The target is phosphohistidine phosphatase SixA from Cellvibrionaceae.

Target sequence: MELFVLRHGHAEAEASSDSLRPLSATGAKEIAEIYSKCSDSLANVELILVSPYVRAQQTLSTLTDLSPHLQNVPQQTTTLLVPGASSMAIIDYLYTQATECSVGSILLVSHQPLVGTLVDSLCNLDPGCYRMGTAAMASIDADVVAAGCAELRWLRHP

Starting nanobody (VHH), numbered sequentially along the chain: DVQLVESGGGSVQAGGSLRLSCAASGKGFNPFYMGWFRQAPGKEREGVAAGSFVFGPTYYADSVKGRFTVSLDNAENTVYLQMNSLKPEDTALYYCAAVQIYTDNPLLPSAYDYWGQGTQVTVSS

Structure prediction before any mutation:
Amino acid sequence: MELFVLRHGHAEAEASSDSLRPLSATGAKEIAEIYSKCSDSLANVELILVSPYVRAQQTLSTLTDLSPHLQNVPQQTTTLLVPGASSMAIIDYLYTQATECSVGSILLVSHQPLVGTLVDSLCNLDPGCYRMGTAAMASIDADVVAAGCAELRWLRHP
Amino acid sequence: DVQLVESGGGSVQAGGSLRLSCAASGKGFNPFYMGWFRQAPGKEREGVAAGSFVFGPTYYADSVKGRFTVSLDNAENTVYLQMNSLKPEDTALYYCAAVQIYTDNPLLPSAYDYWGQGTQVTVSS
Repeated sequence: MELFVLRHGHAEAEASSDSLRPLSATGAKEIAEIYSKCSDSLANVELILVSPYVRAQQTLSTLTDLSPHLQNVPQQTTTLLVPGASSMAIIDYLYTQATECSVGSILLVSHQPLVGTLVDSLCNLDPGCYRMGTAAMASIDADVVAAGCAELRWLRHP
Repeated sequence: DVQLVESGGGSVQAGGSLRLSCAASGKGFNPFYMGWFRQAPGKEREGVAAGSFVFGPTYYADSVKGRFTVSLDNAENTVYLQMNSLKPEDTALYYCAAVQIYTDNPLLPSAYDYWGQGTQVTVSS
């Protein structure tokens, strides 16, 4: 399975609650920049998983507005990808998608600290070895979707 | 591991009231929906009421609308079902369920991944 892990773009600091903080204008520019660097890699994505938080939803809609392919990819909005979620829980879900549904390429749109923990866990990296800034994208090659069983192919920043 | 623990079932006369509660436990467990389902003897499990921890809407089967009220406690990952004006046809085993994925059909049993063991509600005439 190929995994793409995208941290949402820069978000406004203030909203009525954290989950409602919207993507900023800077964040929208960041998404355009990361897409220009990754568009060829994203052409084979078969499933999108996205956090219900407004900034993640808006990151995804900004990305799909740029990509004819991604507009047609099935999406699942899930609390498995909220900031405080367990990396083990999302790994188990991805394993099921690979084994029971034969999904070969997934895009995840999520938050720190989860995206950093997920990349470090899958690829057996030291914590803090690679920083996931806003709109950073990691590409992971996982023949087996399990902790320590995947390889980080690249990490790109906008 | 995720566990759902129901409470509040029992026997009541027709026209009476009961309140069910269900707490979800598990480190890092963040439900999208929690809901109530019921199964009477010889019938299929059916959705009764559900609520979203993310958006805020509640959902009801037509047969219980206006009599039952679902409510949520986000801090405790807990769902409640207030059952008023109970009828003999409400007699069933009531299950709590949870799921972490958005669904258009939160009253559909197949949308849910986690289930409690059920609590009996018996309404006598």

Everything said here about structures and binding comes from computational prediction rather than measurement.

## Mutant 1: Q100→V, I101→F

Here is the call for Q100→V with I101→F: predicted binding is far up on the starting design. Both changes sit in the binder's CDR3. Like the glutamine before it, V100 hydrogen-bonds through its backbone to target T78 and T79 and packs against L80. I101 rests only on the target's helix residue Y93, whereas F101 also reaches Q76 and T78.

The broad ring probably covers this patch more fully, and valine may favor the extended backbone that pairs with the target, though their contributions can't be separated. Both changes carry forward.

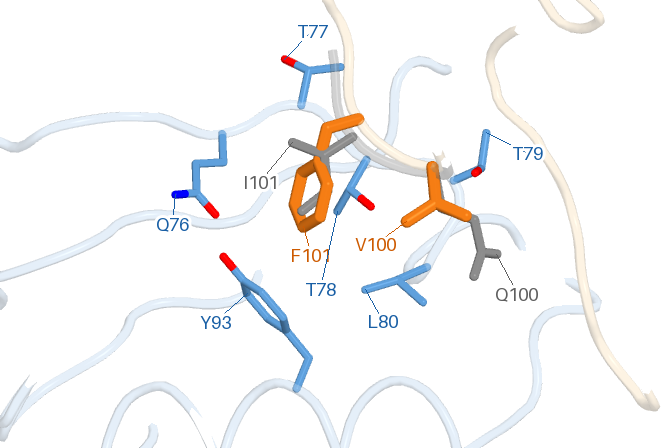
Q100→V and I101→F near target Q76, T78, T79, L80 and Y93, with old side chains gray, new ones orange and target residues blue. Each close-up shows one of several predicted models, with close polar atoms joined by dashes; the text follows the consensus of the predictions, so the two can differ.

## Mutant 2: G28→M, P31→S

When introduced into the best design so far, G28→M and P31→S are predicted to impair binding severely. These CDR1 positions originally just brush the target, G28 at S86 and P31 at T79, and the mutant has no reliable docked arrangement. Such light contacts don't explain the loss. Glycine and proline both shape loops, so altered CDR1 geometry is one possibility.

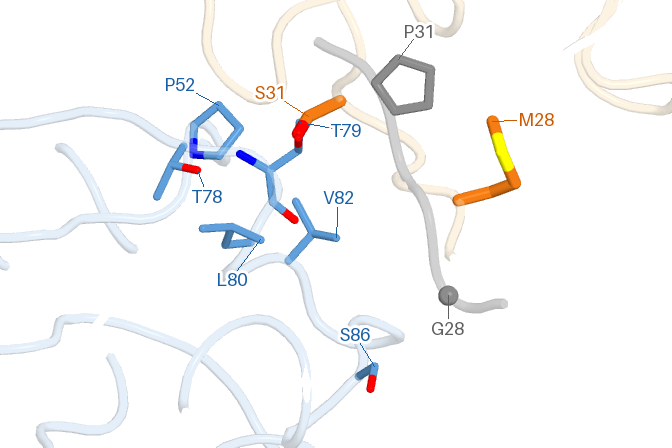
G28→M and P31→S overlaid on the earlier pose, near target T79 and S86.

## Mutant 3: V100→L, F101→Q

With V100→L and F101→Q in the binder, expected affinity falls sharply. The complex can't be modelled with confidence, so there are no new contacts to inspect. Glutamine puts a flexible, polar chain where a ring lay against target Q76, T78 and Y93. Leucine stays hydrophobic but lacks valine's branching next to the backbone, which may matter for the pairing with T79.

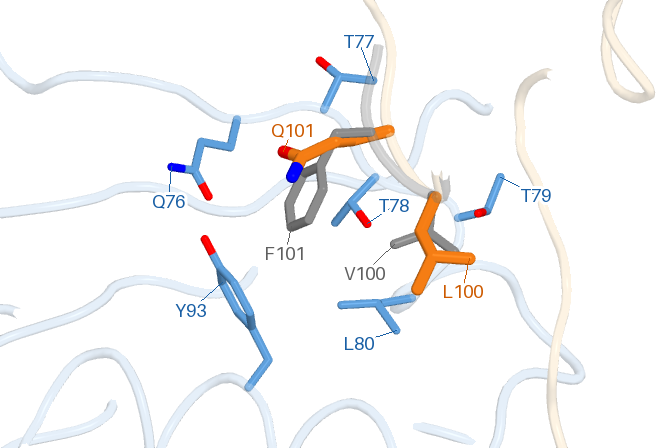
V100→L and F101→Q overlaid on the earlier pose, near target Q76, T78, L80 and Y93.

## Mutant 4: N30→S, V54→L, F101→L

The predicted binding verdict for N30→S, V54→L and F101→L: worsened. In CDR1, S30 keeps the backbone hydrogen bond to target T79, and in CDR2, L54 still leans on P52. The visible difference is at binder position 101, where leucine holds T78 but loses Q76 and Y93. That makes it the likeliest cause, and suggests that hydrophobicity alone can't replace the ring's reach.

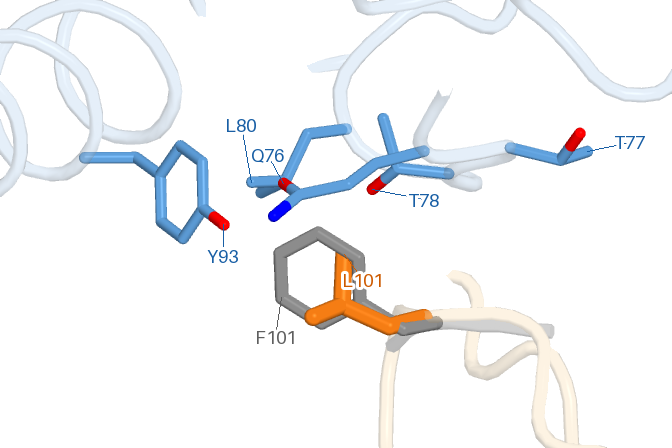
F101→L beside target Q76, T78 and Y93.

## Mutant 5: F101→I, A111→G

Computed against the best design so far, F101→I with A111→G is strongly negative for binding. Back as isoleucine, binder position 101 touches target Q76 and Y93 but misses T78. Position 111 in CDR3 makes no lasting target contact as either residue, although glycine could loosen the loop. The result fits a preference for phenylalanine at 101 without isolating it.

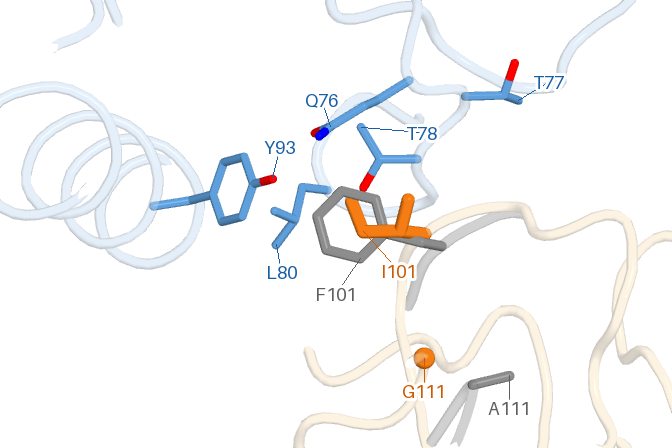
F101→I and A111→G, with target Q76, T78 and Y93.

## Mutant 6: N30→R, V54→L, F101→M

For N30→R, V54→L and F101→M together, the call is that predicted binding is far down. No dependable binding mode emerges. The changes put a long, charged side chain at the binder's hydrogen bond to target T79, reshape the residue on P52, and swap the ring at Y93 for a flexible chain. V54→L keeps its contact in mutant 4, so the other two look more suspect.

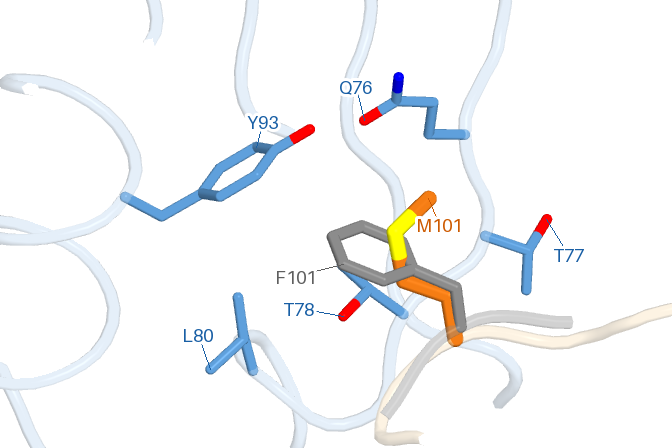
F101→M overlaid on the earlier pose, near target Q76, T78 and Y93.

## Mutant 7: P31→R, F101→H

Introducing P31→R and F101→H greatly impairs predicted binding, and the binder's placement becomes uncertain. Histidine keeps a ring at position 101, but a smaller, more polar one that may pack less well on target Q76, T78 and Y93. Arginine, meanwhile, removes the proline's backbone constraint and adds bulk and charge near target T79.

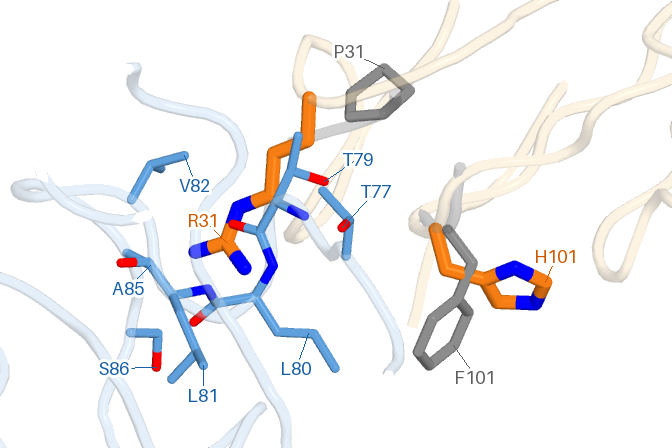
F101→H and P31→R overlaid on the earlier pose, near target T77, T79, L80 and V82.

## Mutant 8: F32→Y, Y102→W

With F32→Y and Y102→W, the binder's modelled affinity drops steeply. In the best design so far, F32 in CDR1 packs against target P52, T77 and T79, while Y102 in CDR3 lies on the strand residue T77 and hydrogen-bonds to it, backbone to backbone. The mutant finds no convincing fit. Both replacements are aromatic but larger, so they may crowd this shared surface.

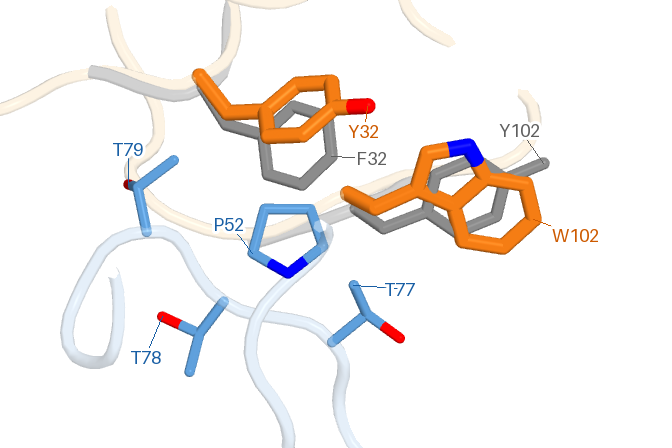
F32→Y and Y102→W overlaid on the earlier pose, near target P52, T77 and T79.

## Mutant 9: F32→H, V54→I, Y102→R

The computed verdict on binding for F32→H, V54→I and Y102→R: much worsened. The docking is too uncertain to give contacts. Isoleucine is a modest enlargement of the valine on target P52. The other two changes bring polarity and charge to the uncharged surface around P52 and T77, where giving up water may earn them little in return.

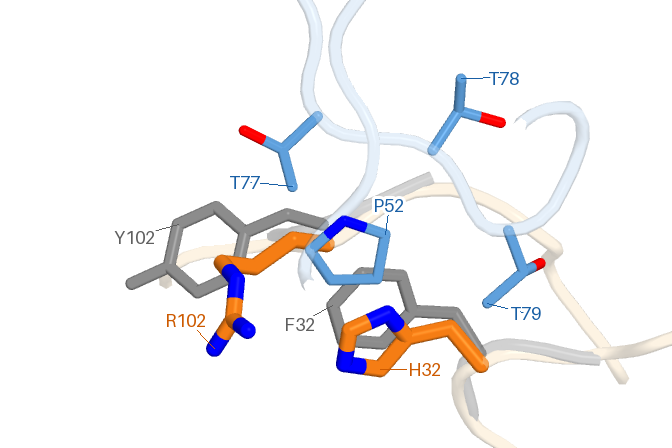
F32→H and Y102→R overlaid on the earlier pose, near target P52, T77 and T79.

## Mutant 10: F32→T, Y102→K

Compared with the best design so far, F32→T plus Y102→K computes as very negative for binding. The model can't settle on a position for the binder. Threonine is probably too short to bridge target P52 and T79 as F32 does, and lysine offers T77 a mobile, charged chain in place of a flat face.

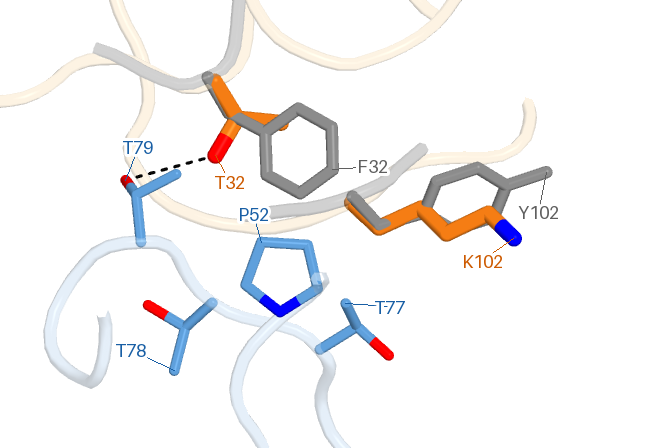
F32→T and Y102→K, with target P52, T77 and T79.

## Mutant 11: G28→L, Y102→N

The call on G28→L with Y102→N: expected binding is way down, and there is no trustworthy model of the complex. Asparagine could in principle keep the backbone bond to target T77, but it has much less surface to pack there. Leucine, like methionine in mutant 2, may be too bulky where the binder's G28 skims target S86.

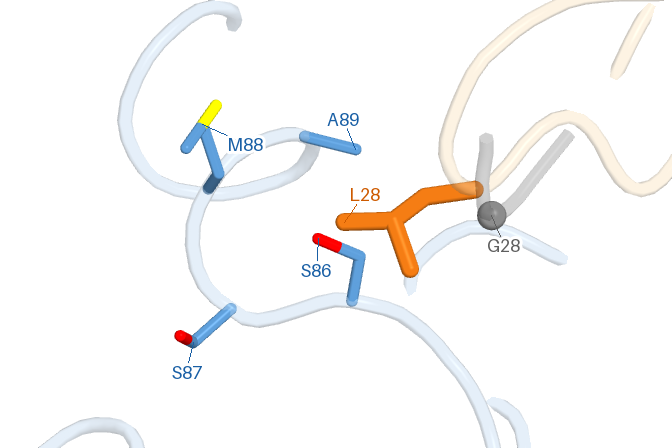
G28→L overlaid on the earlier pose, near target S86, S87, M88 and A89.

## Mutant 12: N30→S, F32→Y, F101→I

Once in the binder, N30→S, F32→Y and F101→I are predicted to weaken binding greatly. This mutant has no clear docking either. S30 keeps its bond to target T79 in mutant 4, while I101 gives up T78 in mutant 5. Tyrosine at binder position 32 may add to the cost by pushing a hydroxyl into the packing around target P52 and T79.

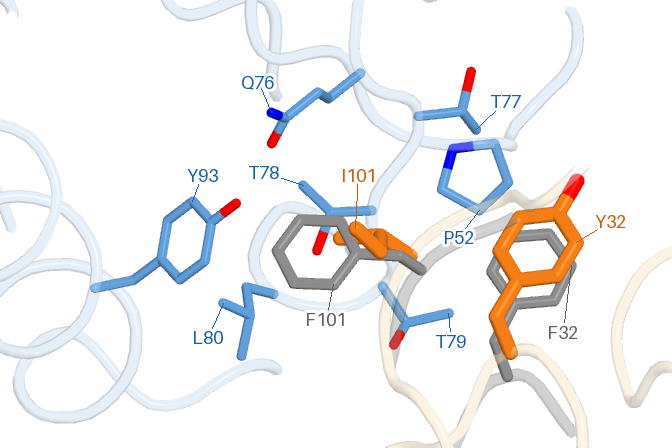
F32→Y and F101→I, with target P52, T78, T79 and Y93.

## Mutant 13: V100→L, Y102→D

When the binder takes V100→L and Y102→D, its computed affinity falls a long way. The original residues supply CDR3's backbone bonds to target T77, T78 and T79, and the mutant can't be placed reliably. Aspartate is short, charged and poorly suited to extended strands, so it could disturb both pairing and packing. Leucine remains a suspect too, as in mutant 3.

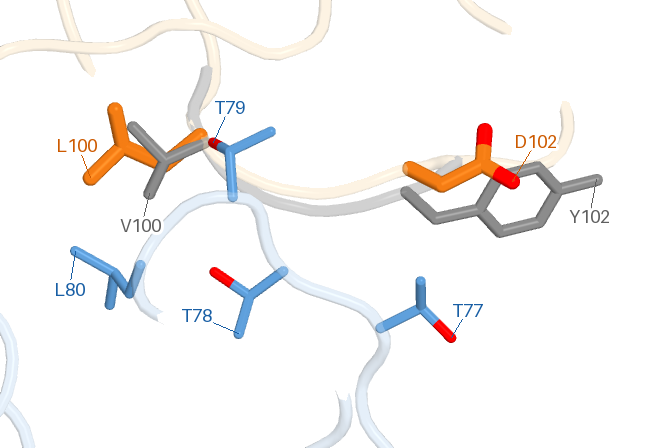
V100→L and Y102→D overlaid on the earlier pose, near target T77, T78, T79 and L80.

## Mutant 14: F101→T, Y102→L

Predicted verdict for F101→T with Y102→L: binding is far worse. L102 preserves both the backbone bond and the packing on target T77. T101, however, only grazes Q76, T77 and T78, and no longer reaches Y93. The contacts point to the lost ring at binder position 101, and show that keeping the pairing with T77 isn't sufficient.

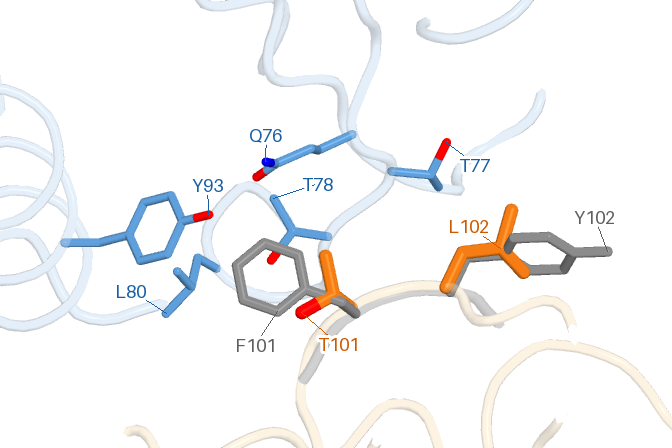
F101→T and Y102→L beside target Q76, T77, T78 and Y93.

## Mutant 15: G28→T, F32→L, V54→I

Computed against the best design so far, G28→T, F32→L and V54→I come out positive for binding. Binder T28 packs against target S86, which glycine hardly reaches. L32 gives up T77 but keeps P52 and T79, so that position can do without a ring. I54 holds P52 and extends to Y53.

Small additions of surface plausibly tighten the fit, but no single change can take the credit. V54→I also appears in mutant 9, which suggests its companions cause the loss there. All three changes carry forward.

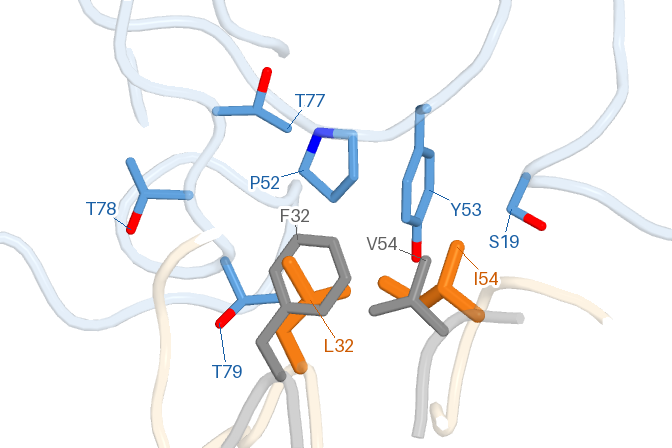
F32→L and V54→I beside target P52, Y53, T77 and T79.

## Mutant 16: I54→T, F55→D

Here is the call for I54→T with F55→D: predicted binding is sharply down. Both original CDR2 residues pack against target P52, with I54 also touching Y53, and the mutant yields no credible complex. Proline presents a nonpolar ring and has no backbone NH to donate, so a hydroxyl and a carboxylate are likely poor substitutes for that hydrophobic cover.

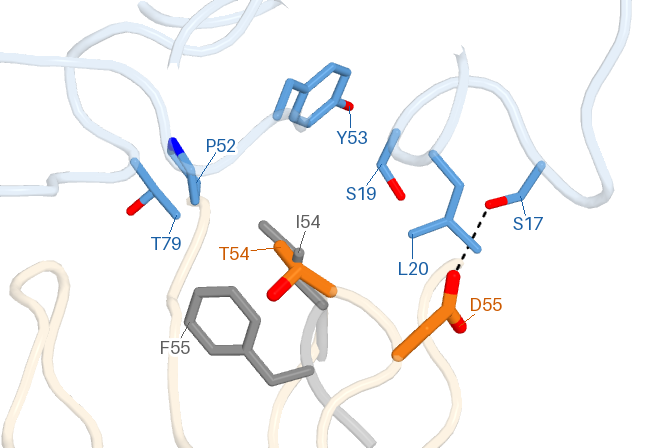
I54→T and F55→D overlaid on the earlier pose, near target P52 and Y53.

## Mutant 17: N30→I, L108→R

Introduced into the best design so far, N30→I and L108→R improve predicted binding. Binder I30 keeps the backbone hydrogen bond to target T79 and adds packing against T79, V82 and A85, small side chains whose methyl groups suit a hydrophobic partner. Position 108 in CDR3 has no persistent target contact before or after. The contacts favor I30 as the explanation, though an indirect effect of R108 is possible. Both changes are kept.

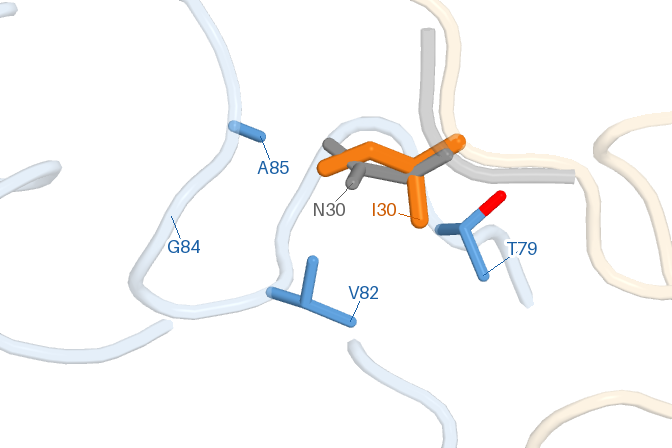
N30→I beside target T79, V82, G84 and A85.

## What the predictions favor against SixA

Mutant 17 is the best design overall, with a confidently modelled interface and far better predicted binding than the start. It carries G28→T, N30→I, F32→L, V54→I, Q100→V, I101→F and L108→R.

Final sequence: DVQLVESGGGSVQAGGSLRLSCAASGKTFIPLYMGWFRQAPGKEREGVAAGSFIFGPTYYADSVKGRFTVSLDNAENTVYLQMNSLKPEDTALYYCAAVVFYTDNPLRPSAYDYWGQGTQVTVSS

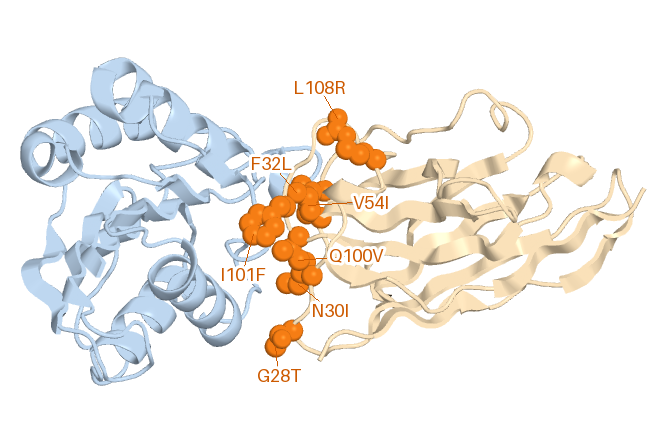
The final complex, with the target pale blue, the binder pale orange and side chains that differ from the start as orange spheres.

The predictions favor backbone pairing with target T77 to T79, surrounded by close, mostly hydrophobic packing. In CDR3, compact V100 and aromatic Y102 supply that pairing while resting on target L80 and T77. Between them, position 101 does best as phenylalanine, the only residue seen to pack on target Q76, T78 and Y93 together.

In CDR1, the models favor a small threonine at 28 against target S86, a branched hydrophobe at 30 against T79, V82 and A85, and a nonpolar residue such as leucine at 32 against P52 and T79. In CDR2, they favor hydrophobic I54 and F55 over target P52. The contact between I54 and Y53 is absent from the final model.

Predicted binding suffers in mutants that replace binder F101, Y102 or P31, put leucine at 100, place long side chains at 28, or add polarity at 32, 54 and 55. Every mutant combines changes, so these are patterns to avoid rather than established effects of single residues.